Substitutions in a nanobody designed against glutaredoxin 3

The target was glutaredoxin 3 from Eubacterium, possibly a single domain of it. Everything said here about structures and binding comes from computed predictions, not measurements.

Target sequence: MQNRKITLYTWPHCPFCISAKRLLKARGLQYEDYNILGKSAEKEDLIAKTGQTTVPYIFFDDELIGGYSELAALDDSGKLAEIFGK

Starting nanobody: QVQLQESGGGLVQAGGSLRLSCATSTHLSSLNVVAWFRQAPGKEREFVAVLRIEGGITDYANSVKNRFTISRDNAKNTVYLQMNSLKPEDTAVYYCAAVERRPGYGIRVGEVNWGQGTQVTVSS

The predicted pose of the binder on its target:
Amino acid sequence: MQNRKITLYTWPHCPFCISAKRLLKARGLQYEDYNILGKSAEKEDLIAKTGQTTVPYIFFDDELIGGYSELAALDDSGKLAEIFGK
Amino acid sequence: QVQLQESGGGLVQAGGSLRLSCATSTHLSSLNVVAWFRQAPGKEREFVAVLRIEGGITDYANSVKNRFTISRDNAKNTVYLQMNSLKPEDTAVYYCAAVERRPGYGIRVGEVNWGQGTQVTVSS
């Protein structure tokens, strides 16, 4: 059982969103994906909460990791595996 | 909870300038994010500008880019929105919002703290 919930807020055809999902799948990590394309109220709330203005929004529980670049950096450093006991 | 107080709104002619202030009840270093939003009558609230406190990263809505500047004064615990080349479509109530800083690998989100808003009216 995965000990952290991973949540993505994405646009379906955003290349970085696709790359984030592919990375998570390759590491055997489960995630929920919320499509927010065209949902301006949801995006405004995310900006207010995080200060990030671009998709994907990648959360571990209530903690914004950032977008694809930040997820990839955690993976490259081995920290992603450490966080999820992989 | 951090308290926010906006000031500096008012009536200004198109092409003019105005500076809004968002005074915070705590050191800015205790915050993750300070942002400005606005809401015009009959419209949804919209993002204007954001300052991510760590790193000093700023971003803007396309509609205000190159006209508005977000900045800060740490000694006064205040974040500013400098608004230049104002247009009638900038007429709105402007709100500042902030999120407290918390330890973690990234930005740990919490409750967004909102100010009460300040009216900006741009006449033609």
């Amino acid at each position: 059982m995965q000990n952290r919930k991973i949540t993505l807020y994405t646009w379906p055809h955003c290349p970085f969103c696709i790359s984030a999902k592919r990375l998570l799948k390759a590491r055997g990590l489960q995630y929920e994906d919320y499509n927010i394309l065209g949902k301006s109220a949801e995006k405004e709330d995310l900006i207010a909460k995080t200060g990030q203005t671009t998709v994907p929004y990648i959360f571990f529980d209530d903690e914004l990791i950032g977008g694809y670049s930040e997820l990839a950096a955690l993976d490259d450093s081995g920290k992603l595996a450490e966080i999820f006991g992989k | 909870q951090v308290q926010l107080q906006e000031s500096g709104g008012g009536l200004v002619q198109a092409g003019g300038s105005l500076r809004l202030s968002c005074a915070t009840s705590t050191h800015l270093s205790s915050l993750n994010v300070v942002a400005w939003f606005r809401q015009a009558p009959g419209k949804e609230r919209e993002f204007v500008a954001v300052l991510r406190i760590e790193g000093g990263i700023t971003d803007y809505a396309n509609s205000v880019k190159n006209r508005f500047t977000i900045s800060r004064d740490n000694a006064k615990n205040t974040v500013y929105l400098q608004m230049n080349s104002l247009k009638p479509e900038d007429t709105a109530v402007y709100y500042c919002a902030a999120v407290e800083r918390r330890p973690g690998y990234g930005i740990r989100v919490g409750e967004v703290n909102w100010g009460q808003g300040t009216q900006v009216t741009v006449s033609s």

Residues are numbered sequentially along each chain, not by an antibody scheme. In the starting model, the binder's framework residues F37, F47 and W114 covered the target helix around E44, I47 and A48. Binder V33, V50, R52 and D59 met the target's T50–T53 stretch, while CDR3 ran along target D62–L64, making backbone hydrogen bonds. This design was the first incumbent, the running best from which each trial was made.

Trial 1 was V33→S in CDR1, where the valine had packed against target T50 and G51. The variant ranked higher and became the incumbent. The serine only grazed those residues, but binder N32 gained a hydrogen bond to the target's T50 backbone, while binder R108 lost its packing on target D62. A smaller, polar side chain may have let CDR1 settle against exposed backbone.

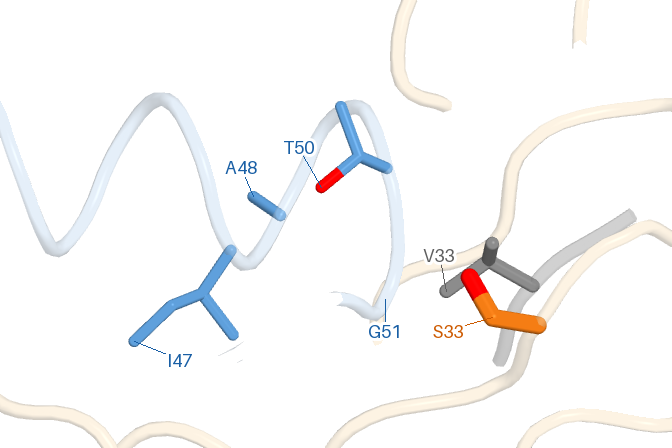
V33→S near target I47, A48, T50 and G51, with the old side chain gray, the new one orange and target residues blue. The close-ups each come from a single predicted structure, whose polar contacts are dashed; some don't hold up in repeat predictions, and the text doesn't count them.

Trial 2 combined I53→L in CDR2 with V109→K and G110→L in CDR3. Binder V109 had packed on target K49 and F59 and paired with the D62 backbone; the other two had no steady target contact. This design also ranked higher, and all three substitutions were carried forward. K109 formed a salt bridge with target D62, the L110 backbone hydrogen-bonded to target K49, and L53 stayed out of contact. Binder N32 and S33 now bonded to the target backbone at K49 and A48, while binder F47 and Y105 lost backbone hydrogen bonds. The new charge pair plausibly helped, but the pose shifted and no substitution could be credited alone.

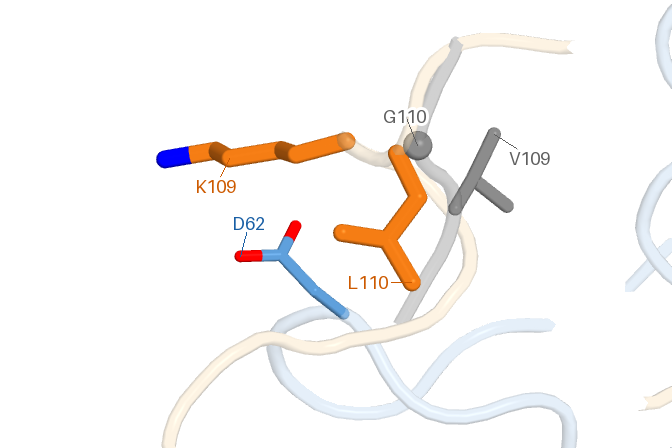
V109→K and G110→L with target D62, the old binder laid onto the new pose.

Trial 3 made R52→Y in CDR2. The arginine had hydrogen-bonded to the backbone of target G51 and packed on G51 and Q52. The variant ranked far lower, and no reliable binding pose emerged. A rigid ring may not fit where a flexible chain had lain along this target loop.

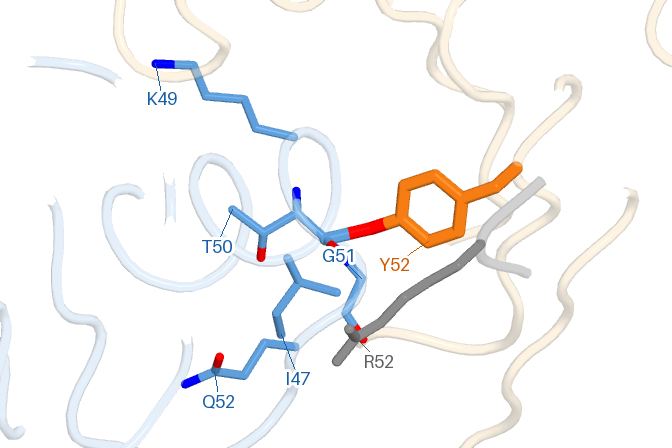
R52→Y beside target I47 and K49–Q52.

Trial 4 brought together S33→N, G106→A and R108→S. Binder S33 had bonded to the target's A48 backbone, and G106 had brushed target D62 and E63. R108 had packed on target T7, Y9, F59 and D62, hydrogen-bonded to Y9 and salt-bridged D62, with its backbone bonded to K49 and D62. The combination ranked lower. N33 reached the target's A48 and K49 backbone and A106 packed on D62, but S108 retained only hydrogen bonds to K49 and D62. Binder N32 and I107 also lost bonds to target backbone. Losing the arginine's reach was a plausible cost, though not an isolated one.

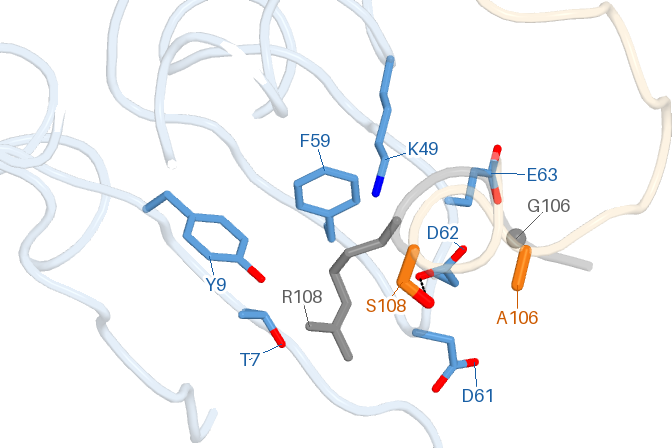
R108→S and G106→A among target T7, Y9, K49, F59 and D61–E63.

Trial 5 tried S33→T, D59→Q and I107→R. Binder S33 had bonded to the target's A48 backbone, D59 had hydrogen-bonded to and packed on target T53, and I107 had packed on target K49 while pairing with the D62 backbone. The result ranked far below the incumbent. Every one of those hydrogen bonds survived, and only the packing on K49 disappeared. An arginine near that lysine might be unfavorable, but the contacts hardly explained so large a drop.

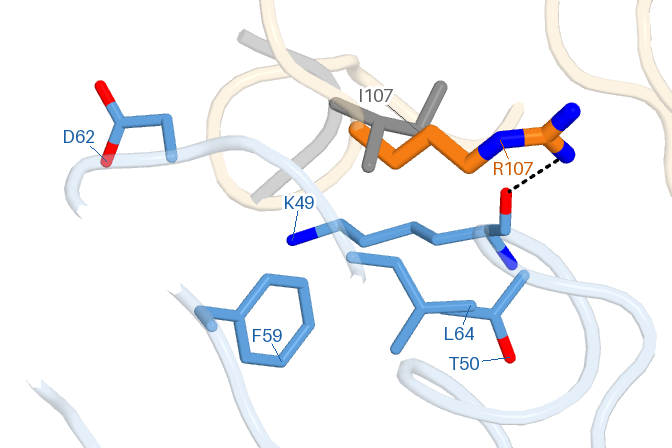
I107→R near target K49, T50, F59, D62 and L64.

Trial 6 was V112→A, at a CDR3 residue that had packed on target D45, A48 and K49. The ranking was essentially unchanged, and the incumbent stayed. Alanine gave up that packing but made a backbone hydrogen bond to target D45. Binder A35 now packed on target A48, and S33 bonded to the target's G51 backbone. These gains may have offset the loss.

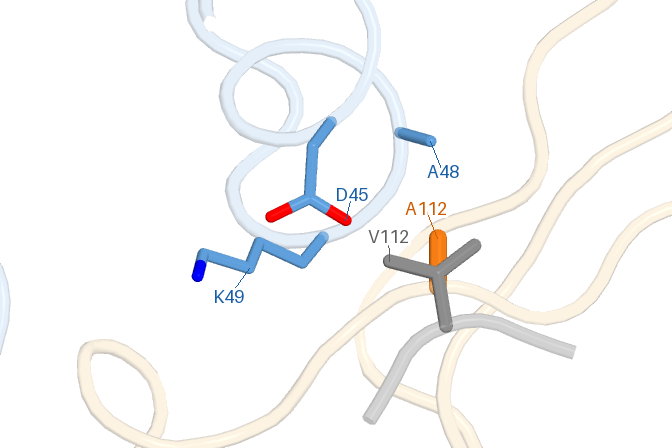
V112→A beside target D45, A48 and K49.

Trial 7 tested G106→A alone, where the glycine had only skimmed target D62 and E63. It ranked far lower. The alanine packed on D62, but binder I107 and R108 both lost their backbone pairing with that residue. Glycine probably allowed a loop shape or close approach that a methyl group disturbed. Trial 4 had included this substitution and fallen less, so the effects did not simply add.

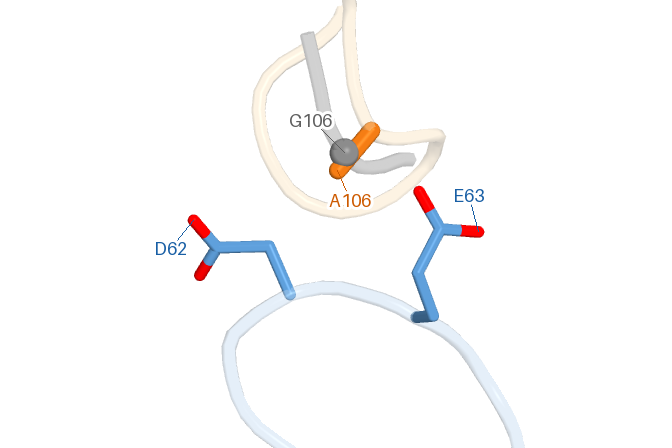
G106→A next to target D62 and E63.

Trial 8 made R52→K, replacing the arginine that lay on target G51 and Q52 and bonded to the G51 backbone. The variant ranked level with the incumbent and was not adopted. Lysine kept only the packing on G51. The hydrogen bond thus seemed dispensable, provided the side chain remained long, flexible and positively charged.

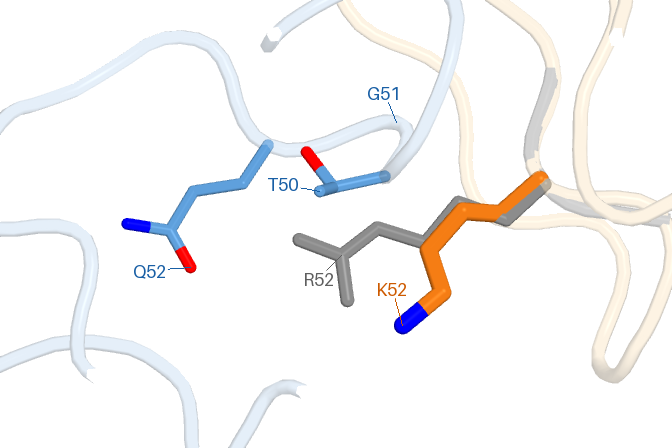
R52→K with target T50, G51 and Q52.

In trial 9, V50→L changed a CDR2 residue that had packed on target I47 and G51. The design fell far down the ranking, and its placement on the target became uncertain. Leucine is just as suited to a hydrophobic contact but reaches farther, so the likely problem was lack of room.

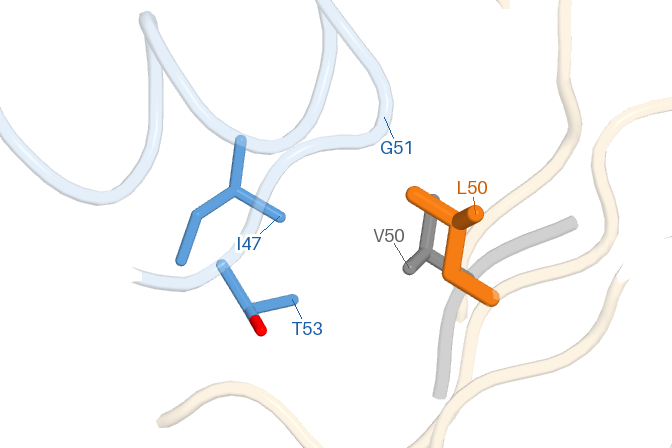
V50→L near target I47, G51 and T53.

Trial 10 was R108→M. The arginine had lain across target T7, Y9 and F59, with a hydrogen bond to Y9 and a salt bridge to D62, though it also sat near the like charge of target K5. Methionine ranked lower. It packed on target L46, K49 and F59 and kept the backbone bond to K49, but lost the contacts with T7, Y9 and D62. Hydrophobic packing apparently could not replace the arginine's polar interactions.

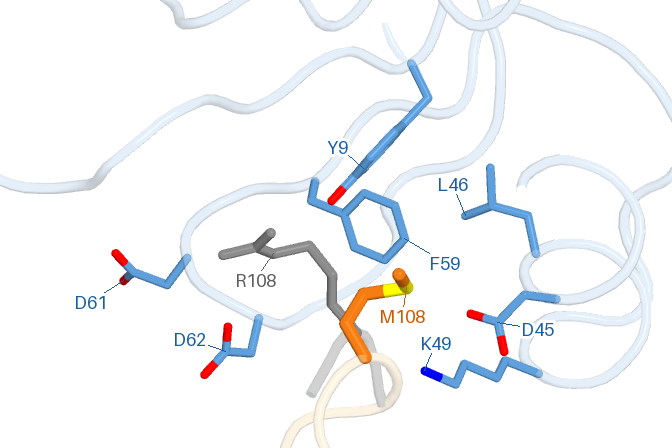
R108→M among target Y9, D45, L46, K49, F59, D61 and D62.

Trial 11 combined D59→E, G106→A and K109→H. Binder D59 had hydrogen-bonded to target T53, G106 had lightly touched target D62 and E63, and K109 had salt-bridged D62. This set ranked far lower. E59 packed on T53 without the hydrogen bond, A106 packed on D62, and H109 made a hydrogen bond in place of the salt bridge. Binder I107 again lost its backbone pairing, and R108 came off target T7 and Y9. Since G106→A alone had caused a large drop, the other two substitutions could not be judged.

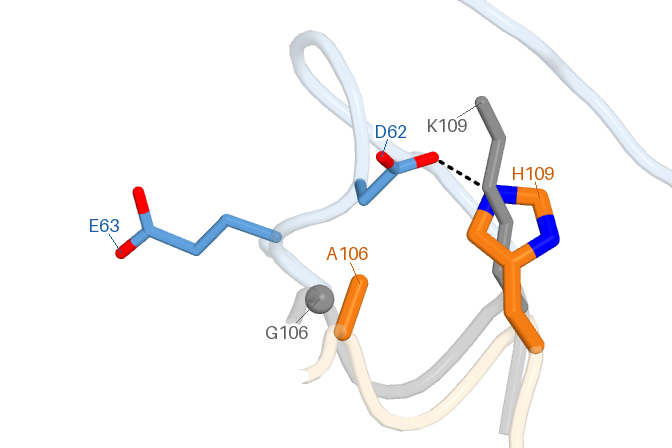
K109→H and G106→A beside target D62 and E63.

Trial 12 made L110→V in CDR3, where the leucine's backbone had hydrogen-bonded to target K49. The variant ranked below the incumbent. Valine lost that bond and made only faint contact with K49. Because the bond came from the main chain, valine's branching close to the backbone may have altered the loop's shape.

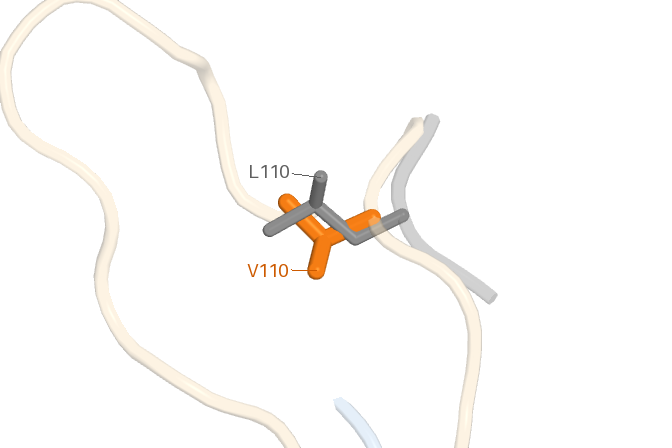
L110→V, with no target residue close enough to be drawn.

Trial 13 was S33→W, at the serine that had bonded to the target's A48 backbone. It ranked far lower, with no dependable pose. The indole ring was probably too large for a position so close to the end of the target helix, in keeping with the earlier gain from shrinking valine to serine.

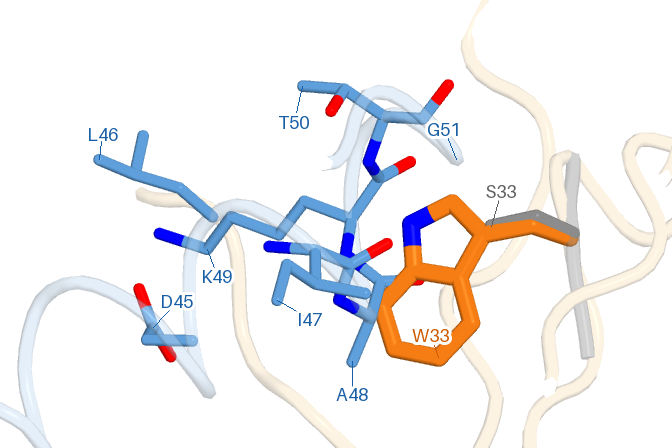
S33→W with target D45–G51, the variant laid onto the earlier design's pose.

Trial 14 tried R52→F, again replacing the arginine that contacted target G51 and Q52. The ranking dropped steeply, and the binder could not be placed with confidence. Both aromatics had now ranked far lower while lysine had held level, pointing to a need for flexibility, positive charge or both.

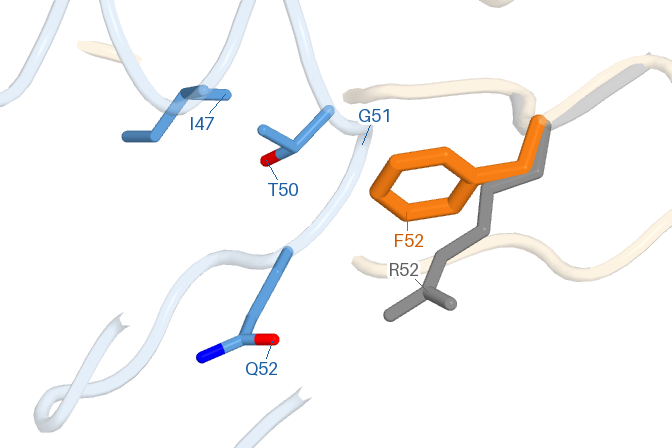
R52→F with target I47 and T50–Q52, the variant laid onto the earlier design's pose.

Trial 15 combined A35→S in CDR1 with V99→L and I107→L in CDR3. Binder A35 had grazed target I47 and A48, V99 and I107 had both packed on target K49, and I107 had paired with the D62 backbone. The design ranked about the same, leaving the incumbent in place. S35 remained marginal and L99 still packed on K49. L107 kept its backbone pairing but lost its packing, and binder V50 lost contact with target I47. These conservative changes seemed tolerable as a set, and suggested that the packing lost in trial 5 was not by itself decisive.

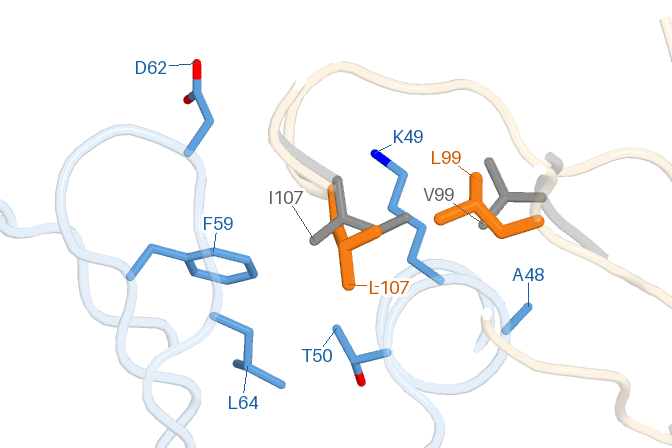
I107→L and V99→L near target A48–T50, F59, D62 and L64.

Trial 16 made N32→K, R108→K and K109→N. Binder N32 had bonded to the target's K49 backbone, R108 had spanned target T7, Y9, F59 and D62, and both R108 and K109 had salt-bridged D62. The variant ranked far lower. K32 scarcely reached K49, N109 had no steady contact, and K108 was left only with its proximity to the positive target K5. New packing by binder V99 and I107 evidently did not compensate. Losing the salt bridges was a likely contributor, although the substitutions were not separated.

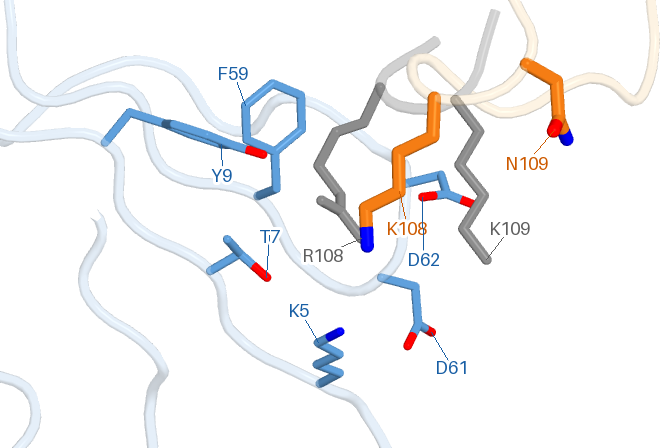
R108→K and K109→N among target K5, T7, Y9, F59, D61 and D62.

Trial 17 combined N32→Q, S33→Y and K109→Y. Binder N32 and S33 had bonded to the target backbone at K49 and A48, and K109 had salt-bridged target D62. This design ranked far lower and yielded no trustworthy pose. Crowding at position 33 would match the tryptophan result, but either accompanying change could have contributed.

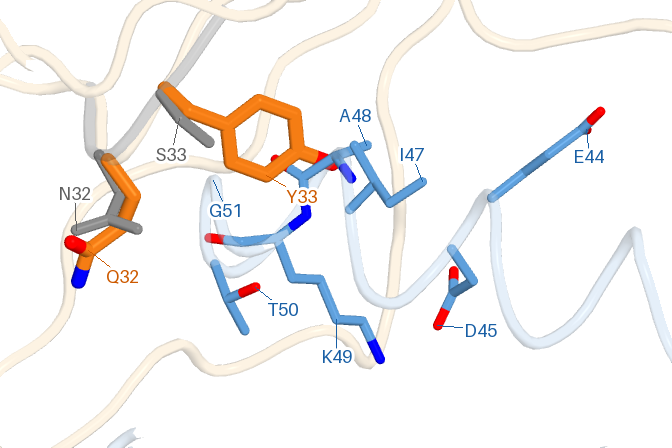
S33→Y and N32→Q with target E44, D45 and I47–G51, the variant laid onto the earlier design's pose.

The best design overall was that of trial 2, carrying V33→S, I53→L, V109→K and G110→L. It ranked far higher than the start, with a confidently predicted interface.

Final sequence: QVQLQESGGGLVQAGGSLRLSCATSTHLSSLNSVAWFRQAPGKEREFVAVLRLEGGITDYANSVKNRFTISRDNAKNTVYLQMNSLKPEDTAVYYCAAVERRPGYGIRKLEVNWGQGTQVTVSS

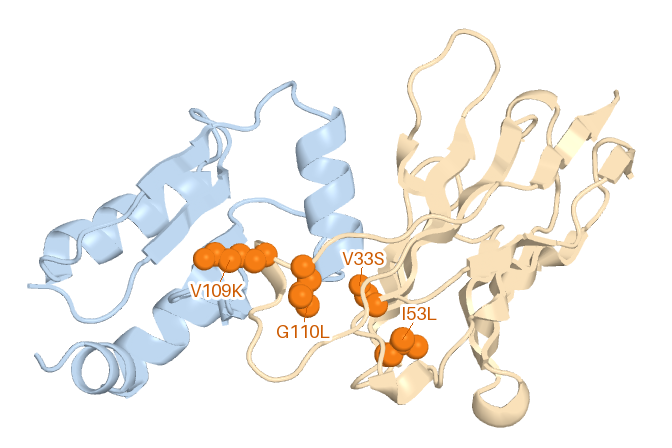
The final complex, with the target pale blue, the binder pale orange and side chains that differ from the start as orange spheres.

The predictions favored a binder that gripped both the end of the target helix and the region around target D62. At the helix end, they favored a small polar residue at binder position 33, with S33 and N32 bonding to the target's A48 and K49 backbone. Against target G51, they favored compact valine at binder position 50 and arginine or lysine at 52. Binder F37 and F47 covered target I47, and binder R45 salt-bridged target E44, though these were never varied. Binder D59 bonded to target T53 but was never changed alone.

In CDR3, the predictions favored glycine at 106, which appeared to let residues 107 and 108 pair with the target's D62 backbone. They favored arginine at 108, reaching target Y9, F59 and D62, and leucine over valine at 110. Lysine at 109 also salt-bridged D62, although its contribution was never isolated. Binder position 112 accepted alanine, and 35, 99 and 107 accepted conservative changes together. The changes predicted to be worth avoiding were aromatics at binder positions 33 and 52, extra length at 50, even a methyl group at 106, and loss of the arginine at 108.